Engineer: The target is a bacterial orotidine 5'-phosphate decarboxylase: MSALNNLQTAQQKNRSMICLGLDLDAKKMPSEYAGSIKGMFDFAHRIIDATSDLVCAYKPNLAFYEALGAEGLSLLRLIRDRIPEEVAVIMDGKRGDIGNTAQYYAESLFEKLRADWVTLSPYMGFDSLRPFLEYKEKGAFILCLTSNAGAKDFQLLDVGGKPLYTVVAERVAGWNKDQNCGLVVGATHPGQLRDIRTLAGDMPLLIPGVGAQGGSLEEAATLGTDNFQKTAVINVSRSVLYASNDKDFAQRARQELEKLNSTVTSLRAGRPQPQTQAQTTQPVTAPELPAAEQPPSPLGA

The starting design is a 71-residue minibinder: SEQEDSNRTSFELAETALRYLARMFRDGDDDRADQNFLFRIVEKALADLRAAGDRDRYDAIKAGYDAARAQ

Predicted structure:
């Protein structure tokens, strides 16, 4: 079973395109959890137990675990084992290396840490990606366009009349012979997201930056999926993990995911917005539970 | 209670570590540093459960620990 098929199955079963980032930030966690392996495991375990039926994936960013030293990677392995088999695990390390070195990273992430998906930098070219892509039942999200200000330094440079990020999307689409590639696309520019969705074909998009970085959930969901005809994964982290600093943090994380999923459900159904209440300030209902997975209409595709 | 929650966490952590060790043994993964670290996690949980007087959880984890050590 391919990583893409498993991801799509998780999305259908849990009625969600949301990925929850397991970014265990000591500066954000309640202090009673941040000081020990037991505490951090307890925090993550309670989050997973409260949310695993509401997400299609979890995405631990390796930086938060590597910063803890050797114990941090051991913690990540234990947290990985608590994630249900039907939910995808994306190990986000943004690896970029070549030859034998890239092979060791692939073994570490896919075999030791048991990732289903990894994130990779394309900068060093195809031979830096190949060791990962040879795991045909695993997947790789290749960095295409990021939301940060520094994206303009390389990703937006003109290459023969088009931005470099479009060249990356085209190259990765051409390298996707085993249907195990995807693209990382930030949520901040809807025109660029639409263009990349077109260039990506059937590749899934991993879309970070919704909410906390100002990206629109509506745009990420509708443009990232080409109106729910293609696969996209929307990543959220801080707004869910740290919605509460009290003992109810796991229940609050669940509630935030219910809201996000409900918003996506409404977008998929074409639910009318309460536009006639133009005086309504902020939405009363934040994101709600996701809809049951419905195949996108094939009309007009 | 807070003590019951702490005992449950100790149990869940040790159980997870024991399951990881079992997979390492099945797969022939003889990374001794990894195995030793996982054993220490279980030993810490056993100490905490013993100190808390949670005999049932202690006994369950101890049985798994002894079996893993016998590998």
């Amino acid at each position: 079973m391919s990583a893409l098929n498993n991801l799509q199955t998780a999305q259908q079963k849990n009625r969600s395109m949301i990925c929850l980032g397991l970014d265990l930030d000591a500066k954000k966690m309640p202090s009673e959890y941040a000081g020990s392996i037991k505490g951090m495991f307890d925090f993550a375990h309670r989050i997973i137990d409260a949310t695993s039926d509401l997400v299609c994936a979890y995405k631990p960013n390796l930086a938060f675990y590597e910063a803890l030293g050797a114990e941090g990677l051991s913690l990540l392995r234990l947290i990985r084992d608590r994630i249900p088999e039907e939910v995808a695990v994306i190990m986000d390390g943004k690896r970029g290396d070549i030859g034998n070195t890239a092979q060791y990273y692939a073994e570490s992430l896919f075999e030791k840490l048991r990732a289903d998906w990894v994130t990779l930098s394309p900068y060093m070219g195809f031979d830096s990606l190949r060791p990962f892509l040879e795991y045909k039942e695993k997947g790789a999200f290749i960095l295409c366009l990021t939301s940060n200000a520094g994206a303009k330094d390389f990703q937006l440079l003109d290459v023969g009349g088009k931005p470099l990020y479009t060249v990356v999307a085209e190259r990765v689409a051409g390298w996707n012979k085993d249907q195990n590639c995807g693209l990382v696309v930030g949520a901040t520019h809807p025109g660029q997201l639409r263009d990349i969705r077109t260039l990506a074909g059937d590749m899934p998009l991993l879309i970070p930056g919704v909410g906390a970085q100002g990206g629109s959930l509506e745009e990420a969901a509708t443009l990232g999926t080409d109106n729910f005809q293609k696969t996209a994964v929307i990543n959220v982290s801080r707004s869910v993990l740290y919605a509460s600093n009290d003992k109810d943090f796991a229940q609050r994380a669940r509630q935030e995911l219910e809201k996000l999923n409900s918003t996506v459900t409404s977008l998929r159904a074409g639910r009318p917005q309460p536009q006639t209440q133009a005086q309504t300030t902020q939405p009363v209902t934040a994101p709600e539970l996701p809809a049951a997975e419905q195949p996108p209409s094939p009309l007009g595709a | 209670s807070e003590q019951e929650d702490s005992n449950r966490t100790s149990f869940e952590l040790a159980e997870t570590a024991l399951r990881y060790l079992a997979r390492m043994f099945r797969d022939g993964d003889d990374d001794r540093a990894d195995q030793n670290f996982l054993f220490r996690i279980v030993e810490k949980a056993l100490a905490d459960l013993r100190a808390a007087g949670d005999r049932d959880r202690y006994d369950a984890i101890k049985a798994g620990y002894d079996a893993a050590r016998a590998q």

How does it sit?

Analyst: Its first helix lies across target Lys38, Phe41, His45, Leu78 and Arg82. A loop reaches target Lys112, and the second helix meets target Glu71, Ser74 and Arg77. All structures and binding changes here are computed predictions, not measurements.

Engineer: Binder Leu13, in the first helix, rests against target Lys38 and Phe41. Would L13Q strengthen the grip?

Analyst: No, it greatly weakens the predicted grip, and no reliable pose emerges. A polar amide probably suits this greasy patch poorly.

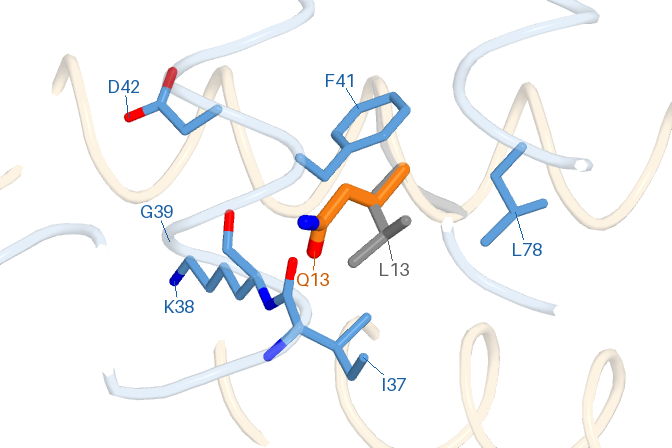
L13Q laid onto the earlier pose, with the old side chain gray, the new one orange, and target residues including Lys38 and Phe41 blue. These views use one predicted model apiece and draw its polar contacts as dashes; the text follows the consensus of the predictions, so the two can differ.

Engineer: Binder Tyr20, further along that helix, touches target Arg77 and hydrogen-bonds to the target's Lys112 backbone. With Y20V, would you call the binder stronger or weaker?

Analyst: Much stronger, by prediction, and this mutant becomes the current lead. Valine fits against target Arg77 and Asp81, while binder Met24 and Asp29 gain contacts with that arginine. The smaller side chain may let its neighbors settle closer.

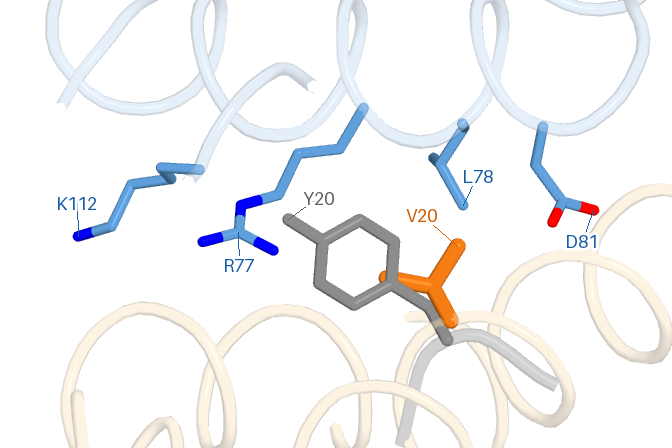
Y20V beside target Arg77, Asp81 and Lys112.

Engineer: Binder Glu12, in the first helix, forms a salt bridge with target Arg82. What is the expected affinity change for E12Q?

Analyst: None to speak of, so the lead stays. Glutamine touches and hydrogen-bonds to target His45, perhaps offsetting the lost bridge.

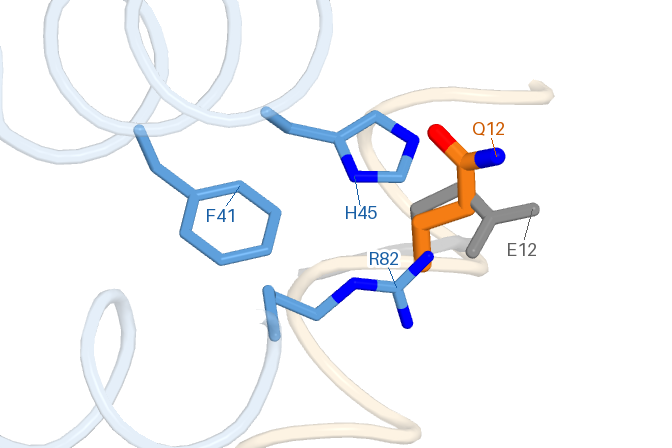
E12Q near target His45 and Arg82.

Engineer: Binder Asp34, in the second helix, pairs with target Arg77 and Lys112. Should I expect D34V to boost binding?

Analyst: Yes, a boost is predicted, and the mutation is kept. Valine lies against target Arg77. Binder Phe37 gains contact with target Ile37, though binder Met24 leaves the arginine. Covering that arginine's hydrocarbon stem may be worth more here than pairing charges.

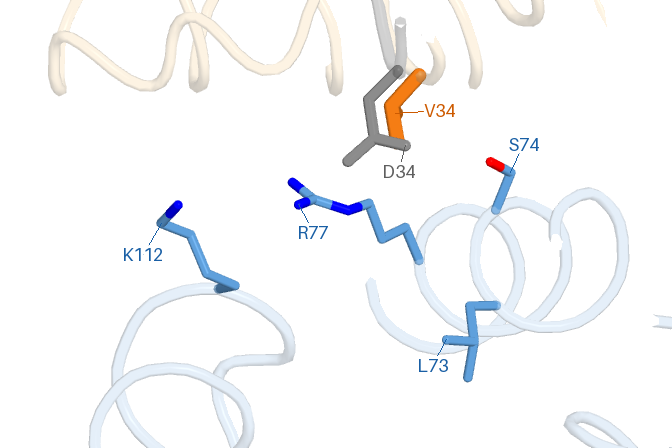
D34V with target Ser74, Arg77 and Lys112.

Engineer: Binder Glu12 now touches target His45 as well as bridging to Arg82. Suppose E12L were present. Would this become a poorer binder?

Analyst: No, a better one in the model, and it becomes the current lead. Leucine keeps the target His45 contact without the bridge. Since glutamine brings no gain, the benefit probably comes from nonpolar packing rather than charge removal alone.

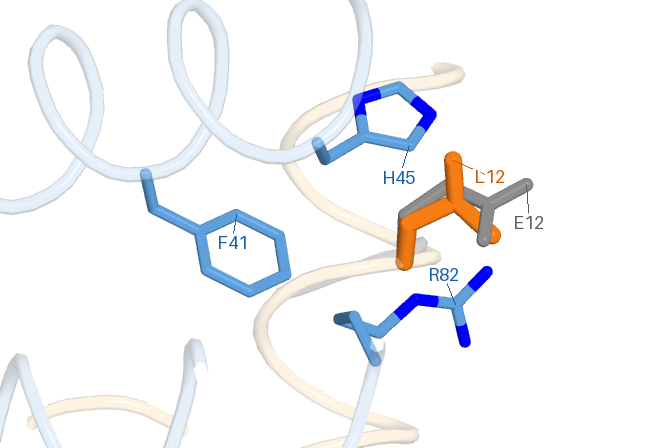
E12L beside target Phe41, His45 and Arg82.

Engineer: In the binder's first helix, Asp5 grazes target Arg46, Leu13 meets target Lys38 and Phe41, Val20 meets target Arg77, Leu78 and Asp81, and Arg23 lies against target Arg114. Do D5N, L13V, V20L and R23M together make it bind better?

Analyst: No, it is predicted to bind far worse, with no dependable placement. Losing binder Leu13 is a plausible cause, but the four effects cannot be separated.

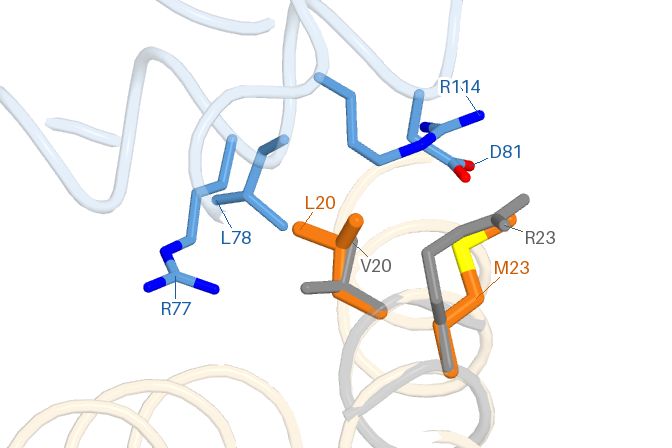
V20L and R23M laid onto the earlier pose, near target Arg77, Asp81 and Arg114.

Engineer: Binder Val34 leans on target Arg77. Would V34T tighten the grip?

Analyst: No, modelled binding stays roughly where it was, and valine remains. Threonine makes the same contact, suggesting that their shared small, branched shape is what counts.

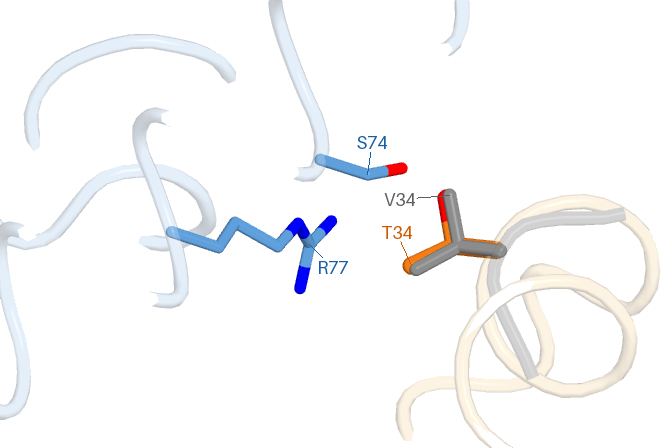
V34T beside target Ser74 and Arg77.

Engineer: Binder Asp27, late in the first helix, has no lasting target contact. Would D27N give a stronger or weaker binder?

Analyst: Neither; the prediction is comparable, and the lead is unchanged. Asparagine also stays clear of the target. Binder Arg23 gains a salt bridge to target Asp81, without evident benefit.

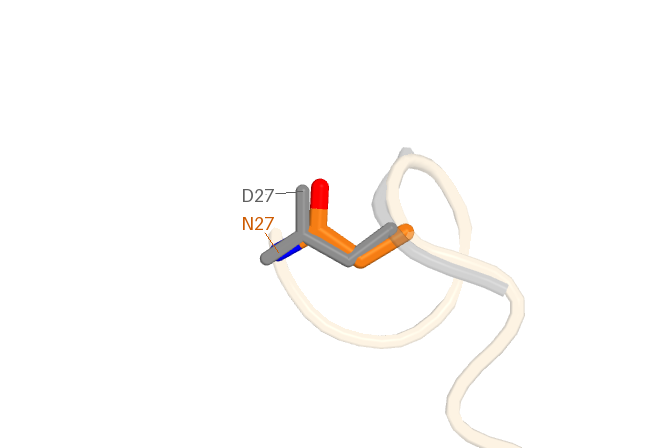
D27N, with no target residue close enough to draw.

Engineer: Back to binder Leu13, against target Lys38 and Phe41. What affinity change is expected for L13E?

Analyst: A large decrease, with no trustworthy pose. Despite the nearby lysine, burying a carboxylate against an aromatic ring is probably too costly.

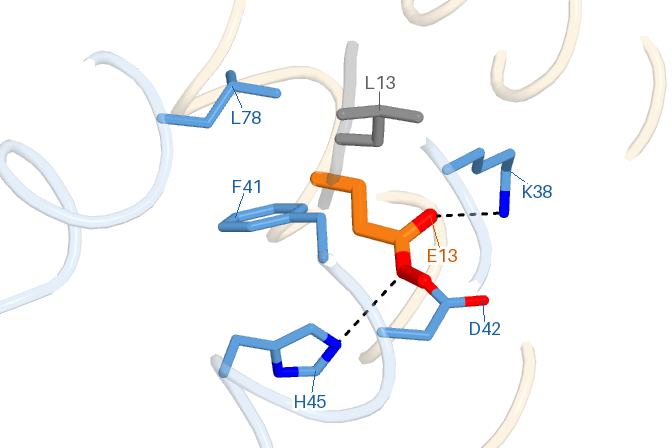
L13E among target Lys38, Phe41 and Asp42.

Engineer: Binder Ser10 hydrogen-bonds to target Lys38, binder Leu12 and Leu13 cover target His45, Lys38 and Phe41, and binder loop residue Asp29 bridges target Arg77 and Lys112. Should I expect a boost from S10N, L12P, L13F and D29A together?

Analyst: No, expect a steep decline. Phenylalanine reaches more target residues, but asparagine loses the hydrogen bond and alanine loses both bridges. Proline still touches target His45 yet may distort the helix. No single mutation can be blamed.

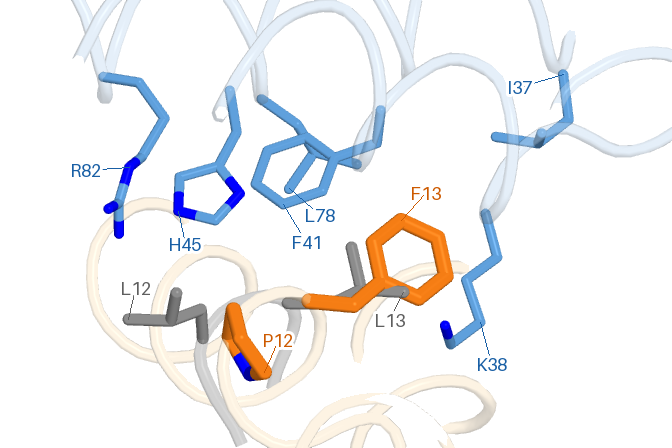
L13F and L12P near target Phe41, His45 and Leu78.

Engineer: Binder Arg23 sits against target Arg114 despite their like charges. Suppose R23Y were present. Would the binder be poorer?

Analyst: Yes, far poorer in the prediction, and it has no convincing pose. The contacts don't explain this, since removing the repulsion might have helped.

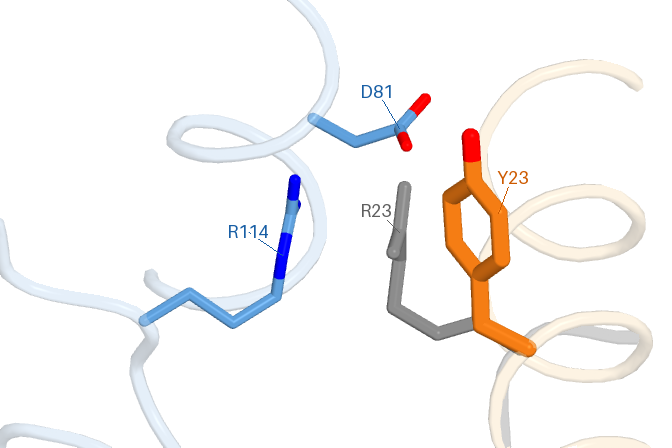
R23Y laid onto the earlier pose, beside target Asp81 and Arg114.

Engineer: Quick question: does L13A, trimming the binder leucine that meets target Lys38 and Phe41, improve binding?

Analyst: No, computed binding is far worse. Alanine retains only target Phe41, and binder Ser6 and Thr9 lose their hold on target Lys38. Leucine's bulk probably helps seat this stretch of helix.

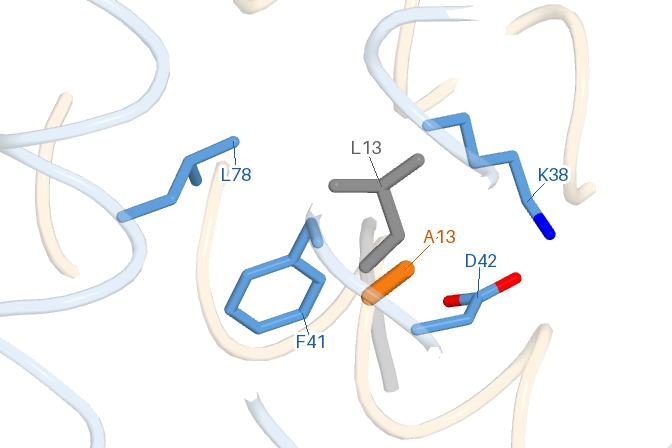
L13A with target Lys38, Phe41 and Leu78.

Engineer: Binder Val20 nestles among target Arg77, Leu78 and Asp81. Would V20D strengthen the grip?

Analyst: No, the modelled grip weakens sharply. Aspartate pairs with target Arg77 but sits near the negative target Asp81, and binder Asp29 loses its bridge to that arginine. Repulsion and competition probably outweigh the new pair.

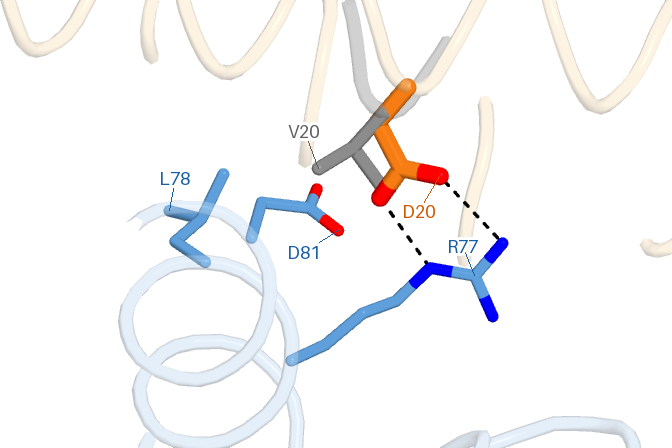
V20D among target Arg77, Leu78 and Asp81.

Engineer: Binder Asp5 brushes target Arg46, binder Val34 contacts target Arg77, and binder Asn36 and Val42, in the second helix, make no consistent contact. With D5E, V34N, N36D and V42A, is the result stronger or weaker?

Analyst: Weaker, by prediction, so the lead stands. Glutamate bridges to target Arg46, and binder Asn34 hydrogen-bonds to target Ser74 while still touching Arg77. Those contacts don't explain the decline.

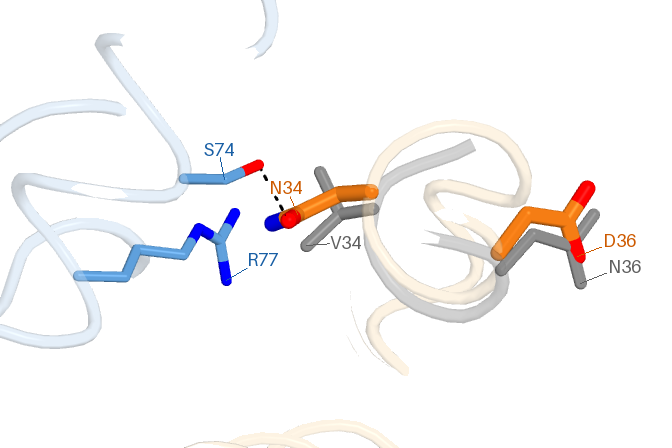
V34N and N36D with target Ser74 and Arg77.

Engineer: Binder Asp5 skims target Arg46, and binder Ser6 hydrogen-bonds to target Lys38. In the binder's second helix, Leu38 touches target Leu78 and Ile41 grazes target Ile37. What is the expected affinity change for D5E, S6D, L38M and I41Q?

Analyst: An increase, and all four join the current lead. Binder Glu5 and Asp6 bridge to target Arg46 and Lys38 respectively. Methionine spans target Ser74, Arg77 and Leu78, while glutamine remains peripheral. Charge pairing and broader packing may both help, but neither is isolated, and D5E also appears in the preceding mutant.

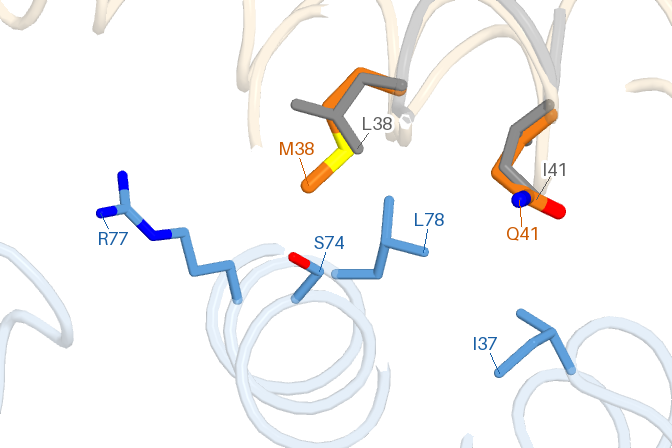
L38M and I41Q near target Ile37, Ser74, Arg77 and Leu78.

Engineer: Binder Phe37, in the second helix, contacts target Ile37, Glu71, Ser74 and Leu78. Should I expect F37Y to boost binding?

Analyst: No, expect a decline, so phenylalanine stays. Tyrosine loses target Ile37 and Leu78, and binder Arg40 loses its bridge to target Glu71. Accommodating the hydroxyl may pull the ring off the nonpolar surface.

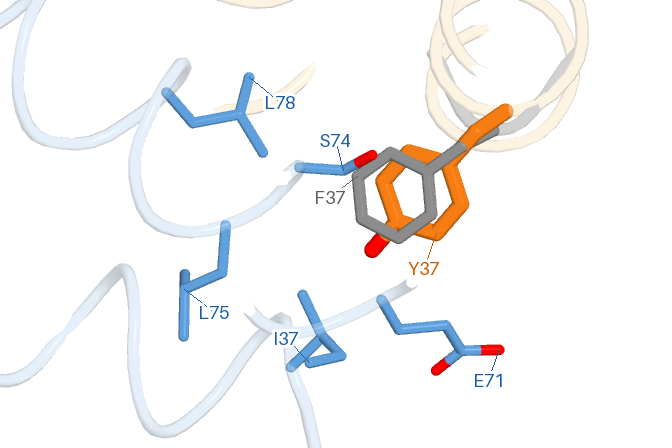
F37Y among target Ile37, Glu71, Ser74 and Leu78.

Engineer: Which design comes out best overall?

Analyst: The one carrying D5E, S6D, E12L, Y20V, D34V, L38M and I41Q, predicted to bind far better than the start, with a confidently modelled interface: SEQEEDNRTSFLLAETALRVLARMFRDGDDDRAVQNFMFRQVEKALADLRAAGDRDRYDAIKAGYDAARAQ

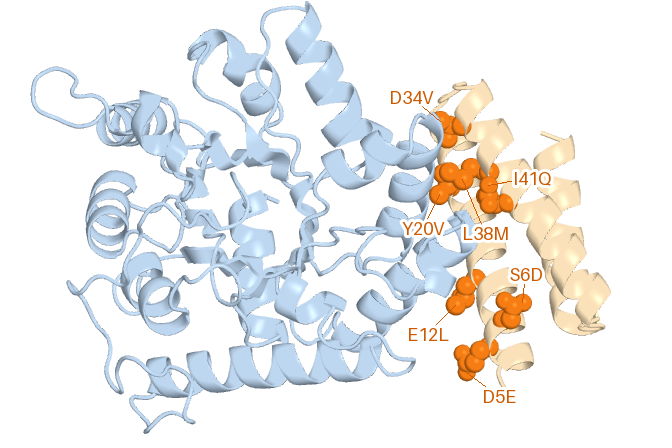
The final complex, with the target pale blue, the binder pale orange, and side chains that differ from the start as orange spheres.

Engineer: What does this target want from a binder?

Analyst: The predictions favor a nonpolar core over target Phe41, Leu78 and the stems of Lys38 and Arg77. On the binder, that means leucine at 13, compact valine at 20, valine or threonine at 34, and phenylalanine at 37, with Leu12 covering target His45. Binder Met38 and the acidic residues at 5, 6 and 29, which face the target's basic rim, fit the favored design, though none is tested alone.

The predictions disfavor polar, charged or tiny side chains at binder position 13, tyrosine or aspartate at 20, and tyrosine in place of Arg23 or Phe37. At binder positions 12, 20 and 34, they prefer well-fitted packing to a salt bridge.